Substitutions in a minibinder against ribosomal protein uL10

The target was bacterial large ribosomal subunit protein uL10.

Target sequence: MAKTRKQKEQEVKSLTDNLSNSKSVVFTSFKGLSVANAQELRKNLREEKVNYQASKKTFIKEALKQSKFAEIDMAEWEGNVAVAFGTEDEVAPAKILNNFSKDHEELQIHGGFLEQEQINVDKVKELALLPSRIELIAKTVGTIKAPISSFVNVLGGNIRNLVNVLNAVKDTKN

Starting binder sequence: SLMLALEMIAQRLAIRIILADSRGKLSPEEKERLERKVREMYRIAEDPDLSEEEIVRRFGELFAEVVAELEEAERRQ

The two are predicted to dock like this:
Amino acid sequence: MAKTRKQKEQEVKSLTDNLSNSKSVVFTSFKGLSVANAQELRKNLREEKVNYQASKKTFIKEALKQSKFAEIDMAEWEGNVAVAFGTEDEVAPAKILNNFSKDHEELQIHGGFLEQEQINVDKVKELALLPSRIELIAKTVGTIKAPISSFVNVLGGNIRNLVNVLNAVKDTKN
Amino acid sequence: SLMLALEMIAQRLAIRIILADSRGKLSPEEKERLERKVREMYRIAEDPDLSEEEIVRRFGELFAEVVAELEEAERRQ
């Protein structure tokens, strides 16, 4: 179905906005995926707040260029192409897509980006093996009143804050 | 909880290892050593037989080692 120039510009803008807000990006292609399975995948991604957008290769290339991401060679990708964007959890897109692809060979993972660094399929699979944010929260019985983001921000810094973080956690058992 | 906080810290290091490796900053031996240390950090955080003081001490030692090795690798050009 042909799209107007305005529709193309809106789709590229949606892709660039998602790229700039994402901590991780995973590219997929799919051919022969049933409607029911596609809906199941979209439901799983939605539950973890992963944006998933089917788009044309040319629109994805333009969005990557405008966002100053590395160019990706998509020539050998068969079928429809989609992009998953992890805005809150770097792990969720990789984990959900990798788990789904194990049972549905119609979907193929083609790598992606982690914090703008291009990663191949093997690295996406490594990322998928890490515990997700939701999985880690589900493991605990206790309640943490401080937002988890404060711990993540400390790690984004350097070793100078390690002692303070660990001592603060020790001192605030309740 | 203490366990959740420590496991979130270990996850961030694991992600940082993946990034450094993707950037070509780690040899296979360096990556394996760092991954082994992060696996031990998870094990220590979940160890029912260790006191909280011992957990913090041992986890902190491994954290310092992993960060020092990552910072050195990340400075390479």

All structures and binding effects here were computed rather than measured, so they may be mistaken.

The first step was M8V, in helix 1 of the binder. The starting design had no reliable docking position, so M8 had no contacts to assign. Swapped in, M8V left predicted binding about the same and was not kept. V8 only grazed target L136, V152 and L155, probably too little to anchor the helix.

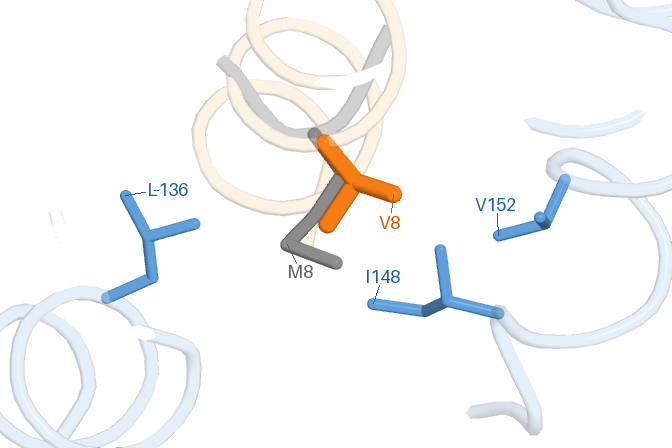
M8V, with the old side chain in gray, the new one in orange and target L136, I148 and V152 in blue. Here and below, any dashes link polar atoms that lie close in one sampled model; a bond that most other predictions lack is treated as absent in the text.

Next came E46D in helix 2, where the old contacts were likewise undefined. Between the current lead and this variant, neither was predicted to bind appreciably better, so E46 stayed. The shorter aspartate found no stable partner on the target.

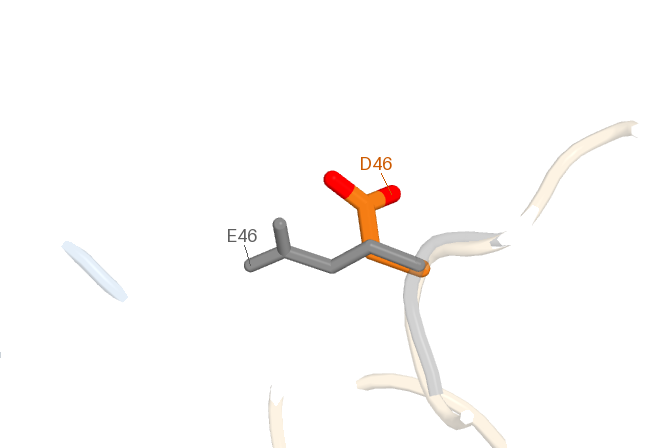
E46D, with the old binder overlaid on the new pose and no target residue near enough to draw.

E52R reversed a charge in helix 3 of the same unsettled design. The model suggested that it hardly affected recognition of the target, and it was dropped. R52 made no lasting contact, which may be why.

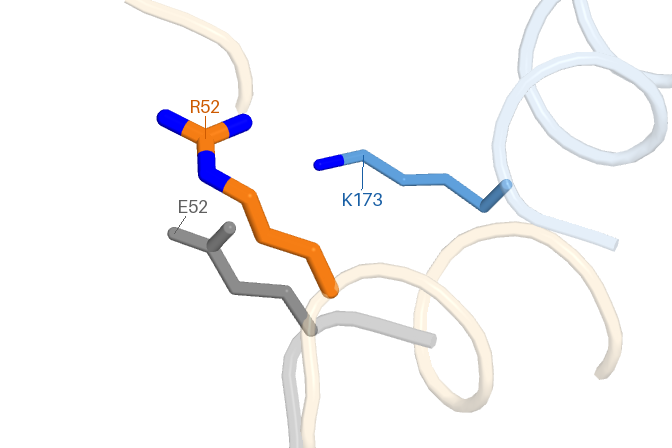
E52R, shown with target K173.

Q11R/L19R replaced two helix 1 residues that had no defined partners. When the pair was introduced, the predicted complex was far tighter, and this became the current lead. R11 formed salt bridges with target D89 and E90, lay against V91 and hydrogen-bonded to the P131 backbone. R19 paired with target E115, hydrogen-bonded to the L114 and E115 backbone, and rested against both residues and E117. Long, positive side chains plausibly suited these acidic patches, though the gain could not be divided between them.

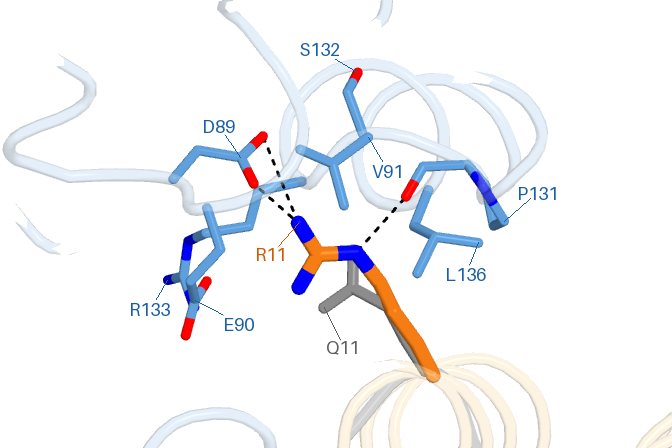
Q11R, shown with target D89, E90, V91, P131 and their neighbors.

E7L/E52A removed glutamates that formed salt bridges, E7 in helix 1 with target K139 and E52 with target K173. The pair was a predicted gain for binding and was carried forward. L7 settled against target L136, while A52 had no regular partner. Binder M3 also picked up target T140, and binder R11 reached target L136. Better nonpolar packing may have outweighed the lost charge pairs, but neither substitution was tested alone.

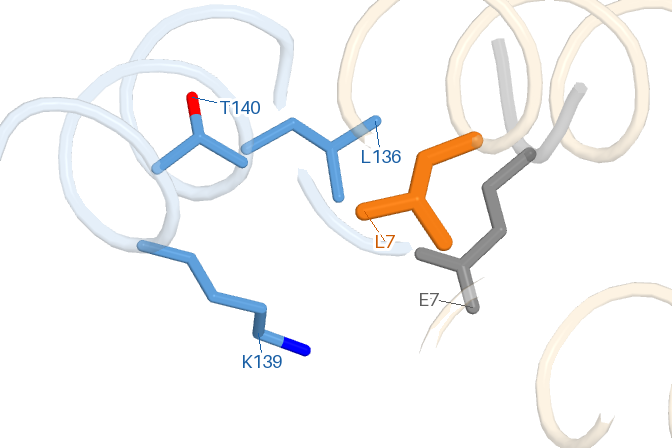
E7L, shown with target L136, K139 and T140.

L4P/R16K altered helix 1, where L4 touched target L136, I137 and T140 and R16 had no consistent contact. Placed in the current lead, the pair impaired modelled binding and was discarded. P4 kept only target T140, and K16 stayed unengaged. The binder shifted, its L7 meeting target K139 and its R19 losing the hydrogen bond to the target E115 backbone. Proline offers less surface than leucine and can distort a helix, making it the likelier cause.

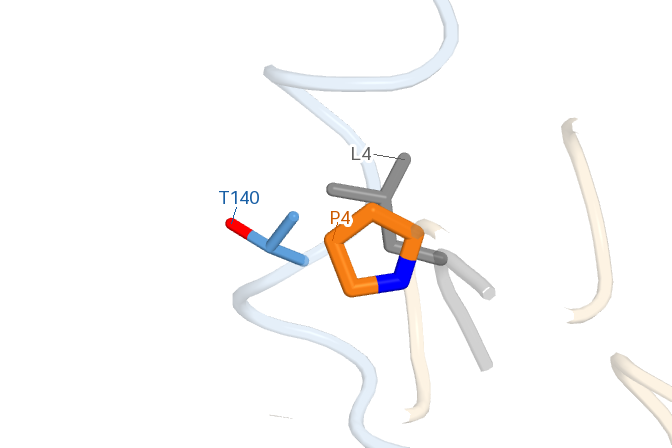
L4P beside target T140, with the old binder overlaid on the new pose.

S1Y changed the binder's N-terminal residue, which sat against target I144. Of the two designs, the better predicted binder was the current lead. Y1 touched target A146 and I148 instead, and binder F63 gained target I159. Those added contacts did not explain the decline.

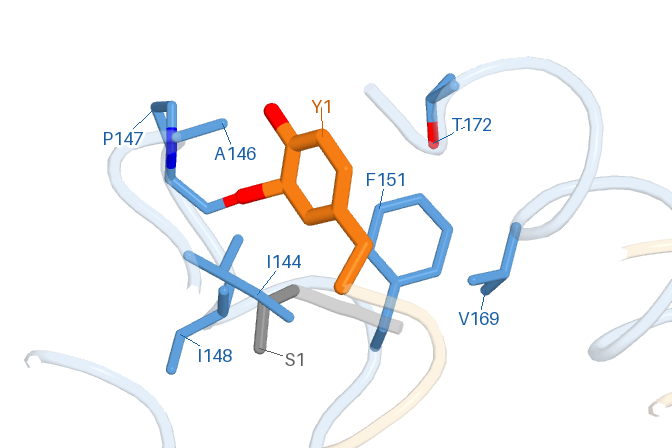
S1Y, shown with target residues including I144, A146 and I148.

R11H/S22W changed the arginine paired with target D89 and E90, plus a helix 1 serine hydrogen-bonded to the target Q118 backbone. The model suggested that this greatly hindered recognition, and it was rejected. H11 kept the contacts with target V91, L136 and P131, but had only a hydrogen bond to D89 in place of the salt bridges. W22 lay against target L114, I119 and K123 and hydrogen-bonded to E126. The pose moved, bringing binder R12 near the like-charged target K23 and taking binder I15 and I18 off target L114. Lost charge and added bulk could both have contributed.

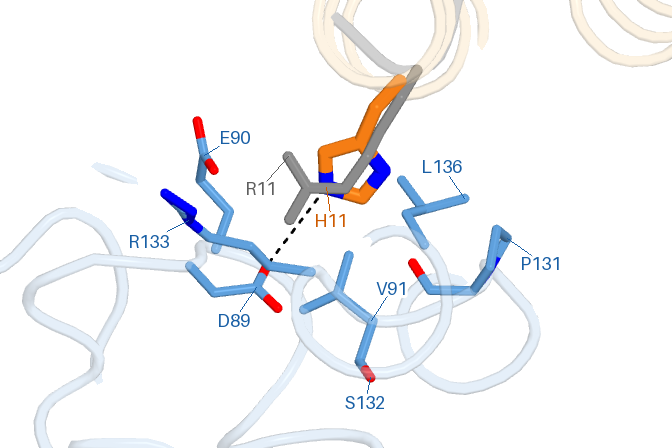
R11H, shown with target residues including D89, E90, V91, P131 and L136.

S1L/E53R replaced the serine next to target I144 and a helix 3 glutamate with no persistent contact. With both introduced, the computed complex was weaker, so neither was kept. Neither new side chain engaged the target. Since Y1 had also left target I144, a small residue may fit best at binder position 1, though E53R could have played a part.

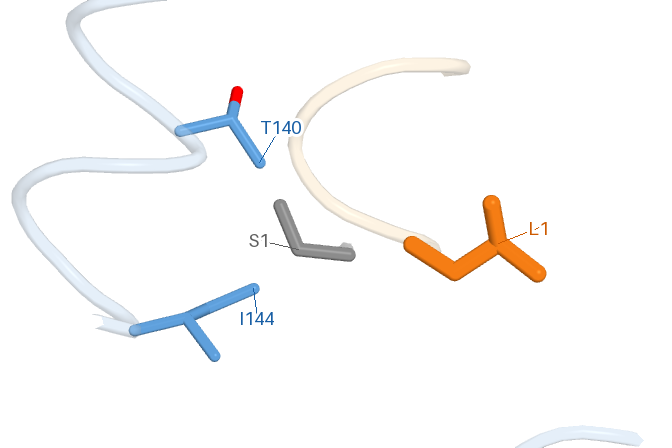
S1L, shown with target T140 and I144.

In A14I/E46R, the helix 1 alanine had touched target L130, and the glutamate had formed a salt bridge with target K139. The pair was a large predicted loss for binding and was dropped. I14 still touched target L130, but R46 had no partner, and binder Y42 lost target P131. Crowding at position 14, the broken salt bridge, or both might have been responsible.

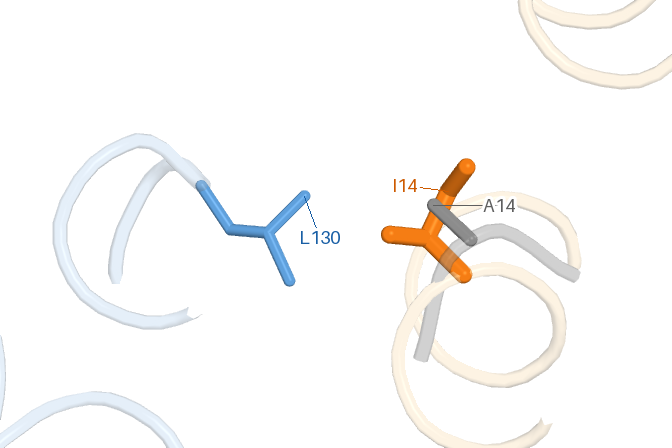
A14I, shown with target L130.

F63K put a charge in helix 3, where phenylalanine had nestled against target L162, V163 and L166. Swapped into the current lead, it boosted predicted binding and was retained. K63 made no stable contact, but the pose shifted and binder V56 met target L162. Giving up hydrophobic packing usually costs affinity, so the contacts did not readily explain this; perhaps the binder sat better overall.

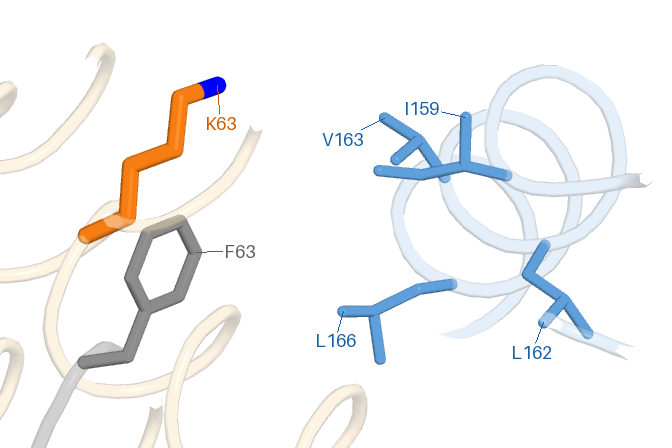
F63K, shown with target I159, L162, V163 and L166.

I18M changed a helix 1 residue lodged among target L114, K123, E126 and L127. Of the variant and the current lead, the lead was by far the better predicted binder. M18 kept target E126 and L127 and reached L130, but lost L114 and K123. Among other changes, binder S22 lost its hydrogen bond to target Q118. Branched isoleucine probably filled this site in a way that flexible methionine could not.

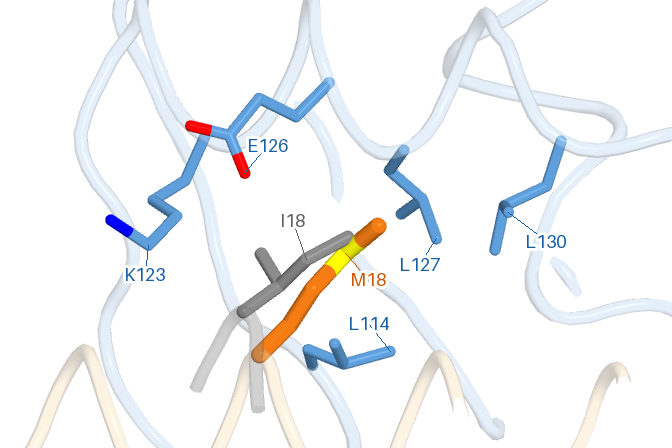
I18M, shown with target L114, K123, E126, L127 and L130.

The next step was D21K/S51Y. D21 in helix 1 formed a salt bridge with target K123 while lying near target E126, and the loop residue S51 had no fixed partner. The model suggested that the pair hindered recognition, and the lead stood. K21 still touched target K123 without the salt bridge, Y51 stayed unengaged, and binder S22 again lost its bond to target Q118. The charge reversal seemed the likelier cause, although it was not isolated.

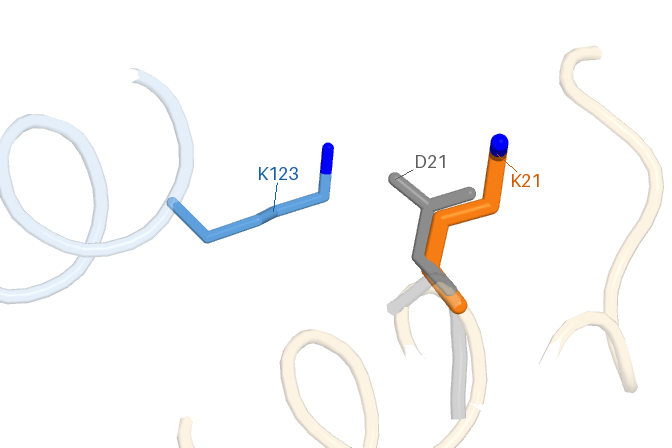
D21K, shown with target K123.

R11W changed only the arginine that bridged to target D89 and E90. When it was introduced, the modelled complex was weaker, so R11 stayed. W11 spread over target D89, V91, P131, R133 and L136 and kept the P131 backbone hydrogen bond, but the salt bridges vanished and the pose shifted. Together with the histidine variant, this suggested that aromatic packing could not replace positive charge here.

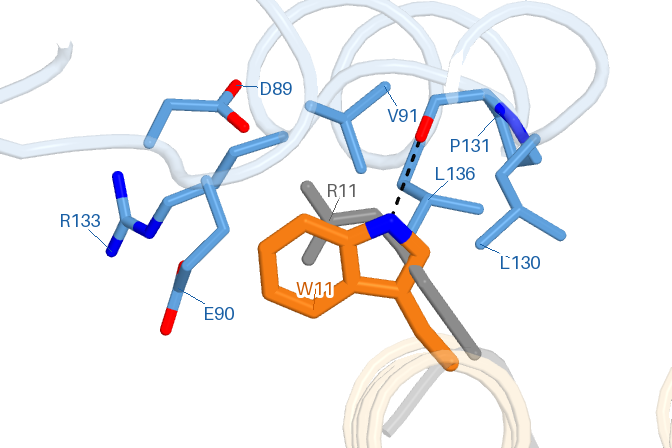
R11W, shown with target residues including D89, E90, V91, P131, R133 and L136.

I9T/E35Q replaced a helix 1 isoleucine with no regular contact and a helix 2 glutamate near the like-charged target E126. The pair was predicted to be roughly binding-neutral and was not adopted. T9 stayed unengaged, and Q35 just brushed target E126. Any relief of repulsion may have been offset by the loss of salt bridges from binder R12 and R23 to target E115 and E117, respectively.

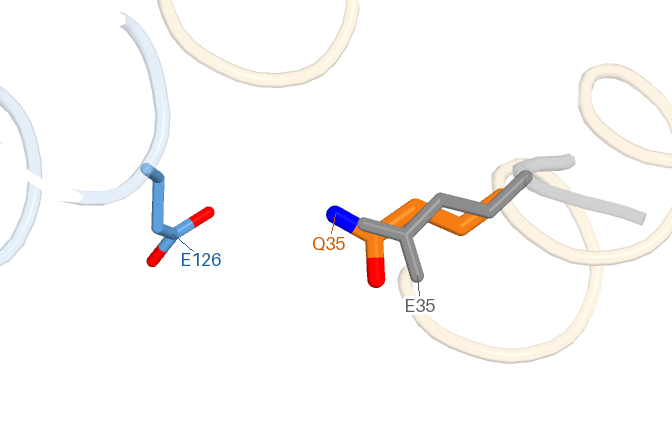
E35Q, shown with target E126.

The best design overall carried E7L/Q11R/L19R/E52A/F63K. It had a confidently modelled interface and was predicted to bind far better than the start.

Final binder sequence: SLMLALLMIARRLAIRIIRADSRGKLSPEEKERLERKVREMYRIAEDPDLSAEEIVRRFGELKAEVVAELEEAERRQ

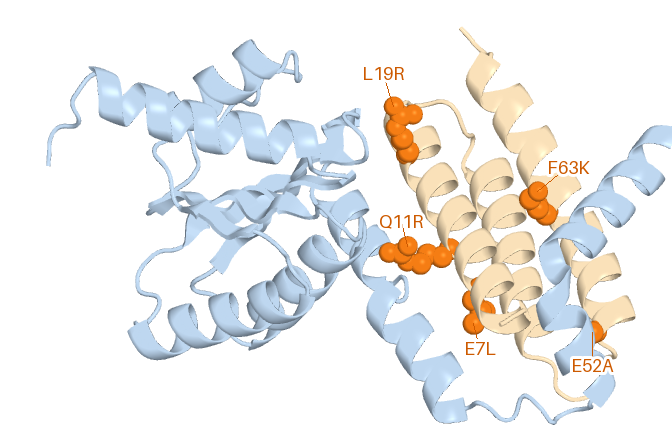
The whole final complex, with the target in pale blue, the binder in pale orange and side chains that differ from the start as orange spheres.

The predictions favored an interface carried by binder helix 1, with arginine at 11 facing target D89 and E90 and arginine at 19 beside target E115 and E117. They favored nonpolar residues along the same helix: leucines at 4 and 7 against target L136, alanine at 14 against target L130, and especially isoleucine at 18 between target L114 and L127. The favored design also kept binder D21 and E46 opposite target K123 and K139, and binder S22 at the target Q118 backbone. Of these positions, only 11 and 18 were changed singly in a well-docked design, so the other preferences were less certain.

In helix 3, the predictions preferred lysine to phenylalanine at 63. They disfavored aromatic residues at 11, methionine at 18 and bulk at 1, and, more tentatively, proline at 4, larger side chains at 14 or 22, and positive charge at 21 or 46.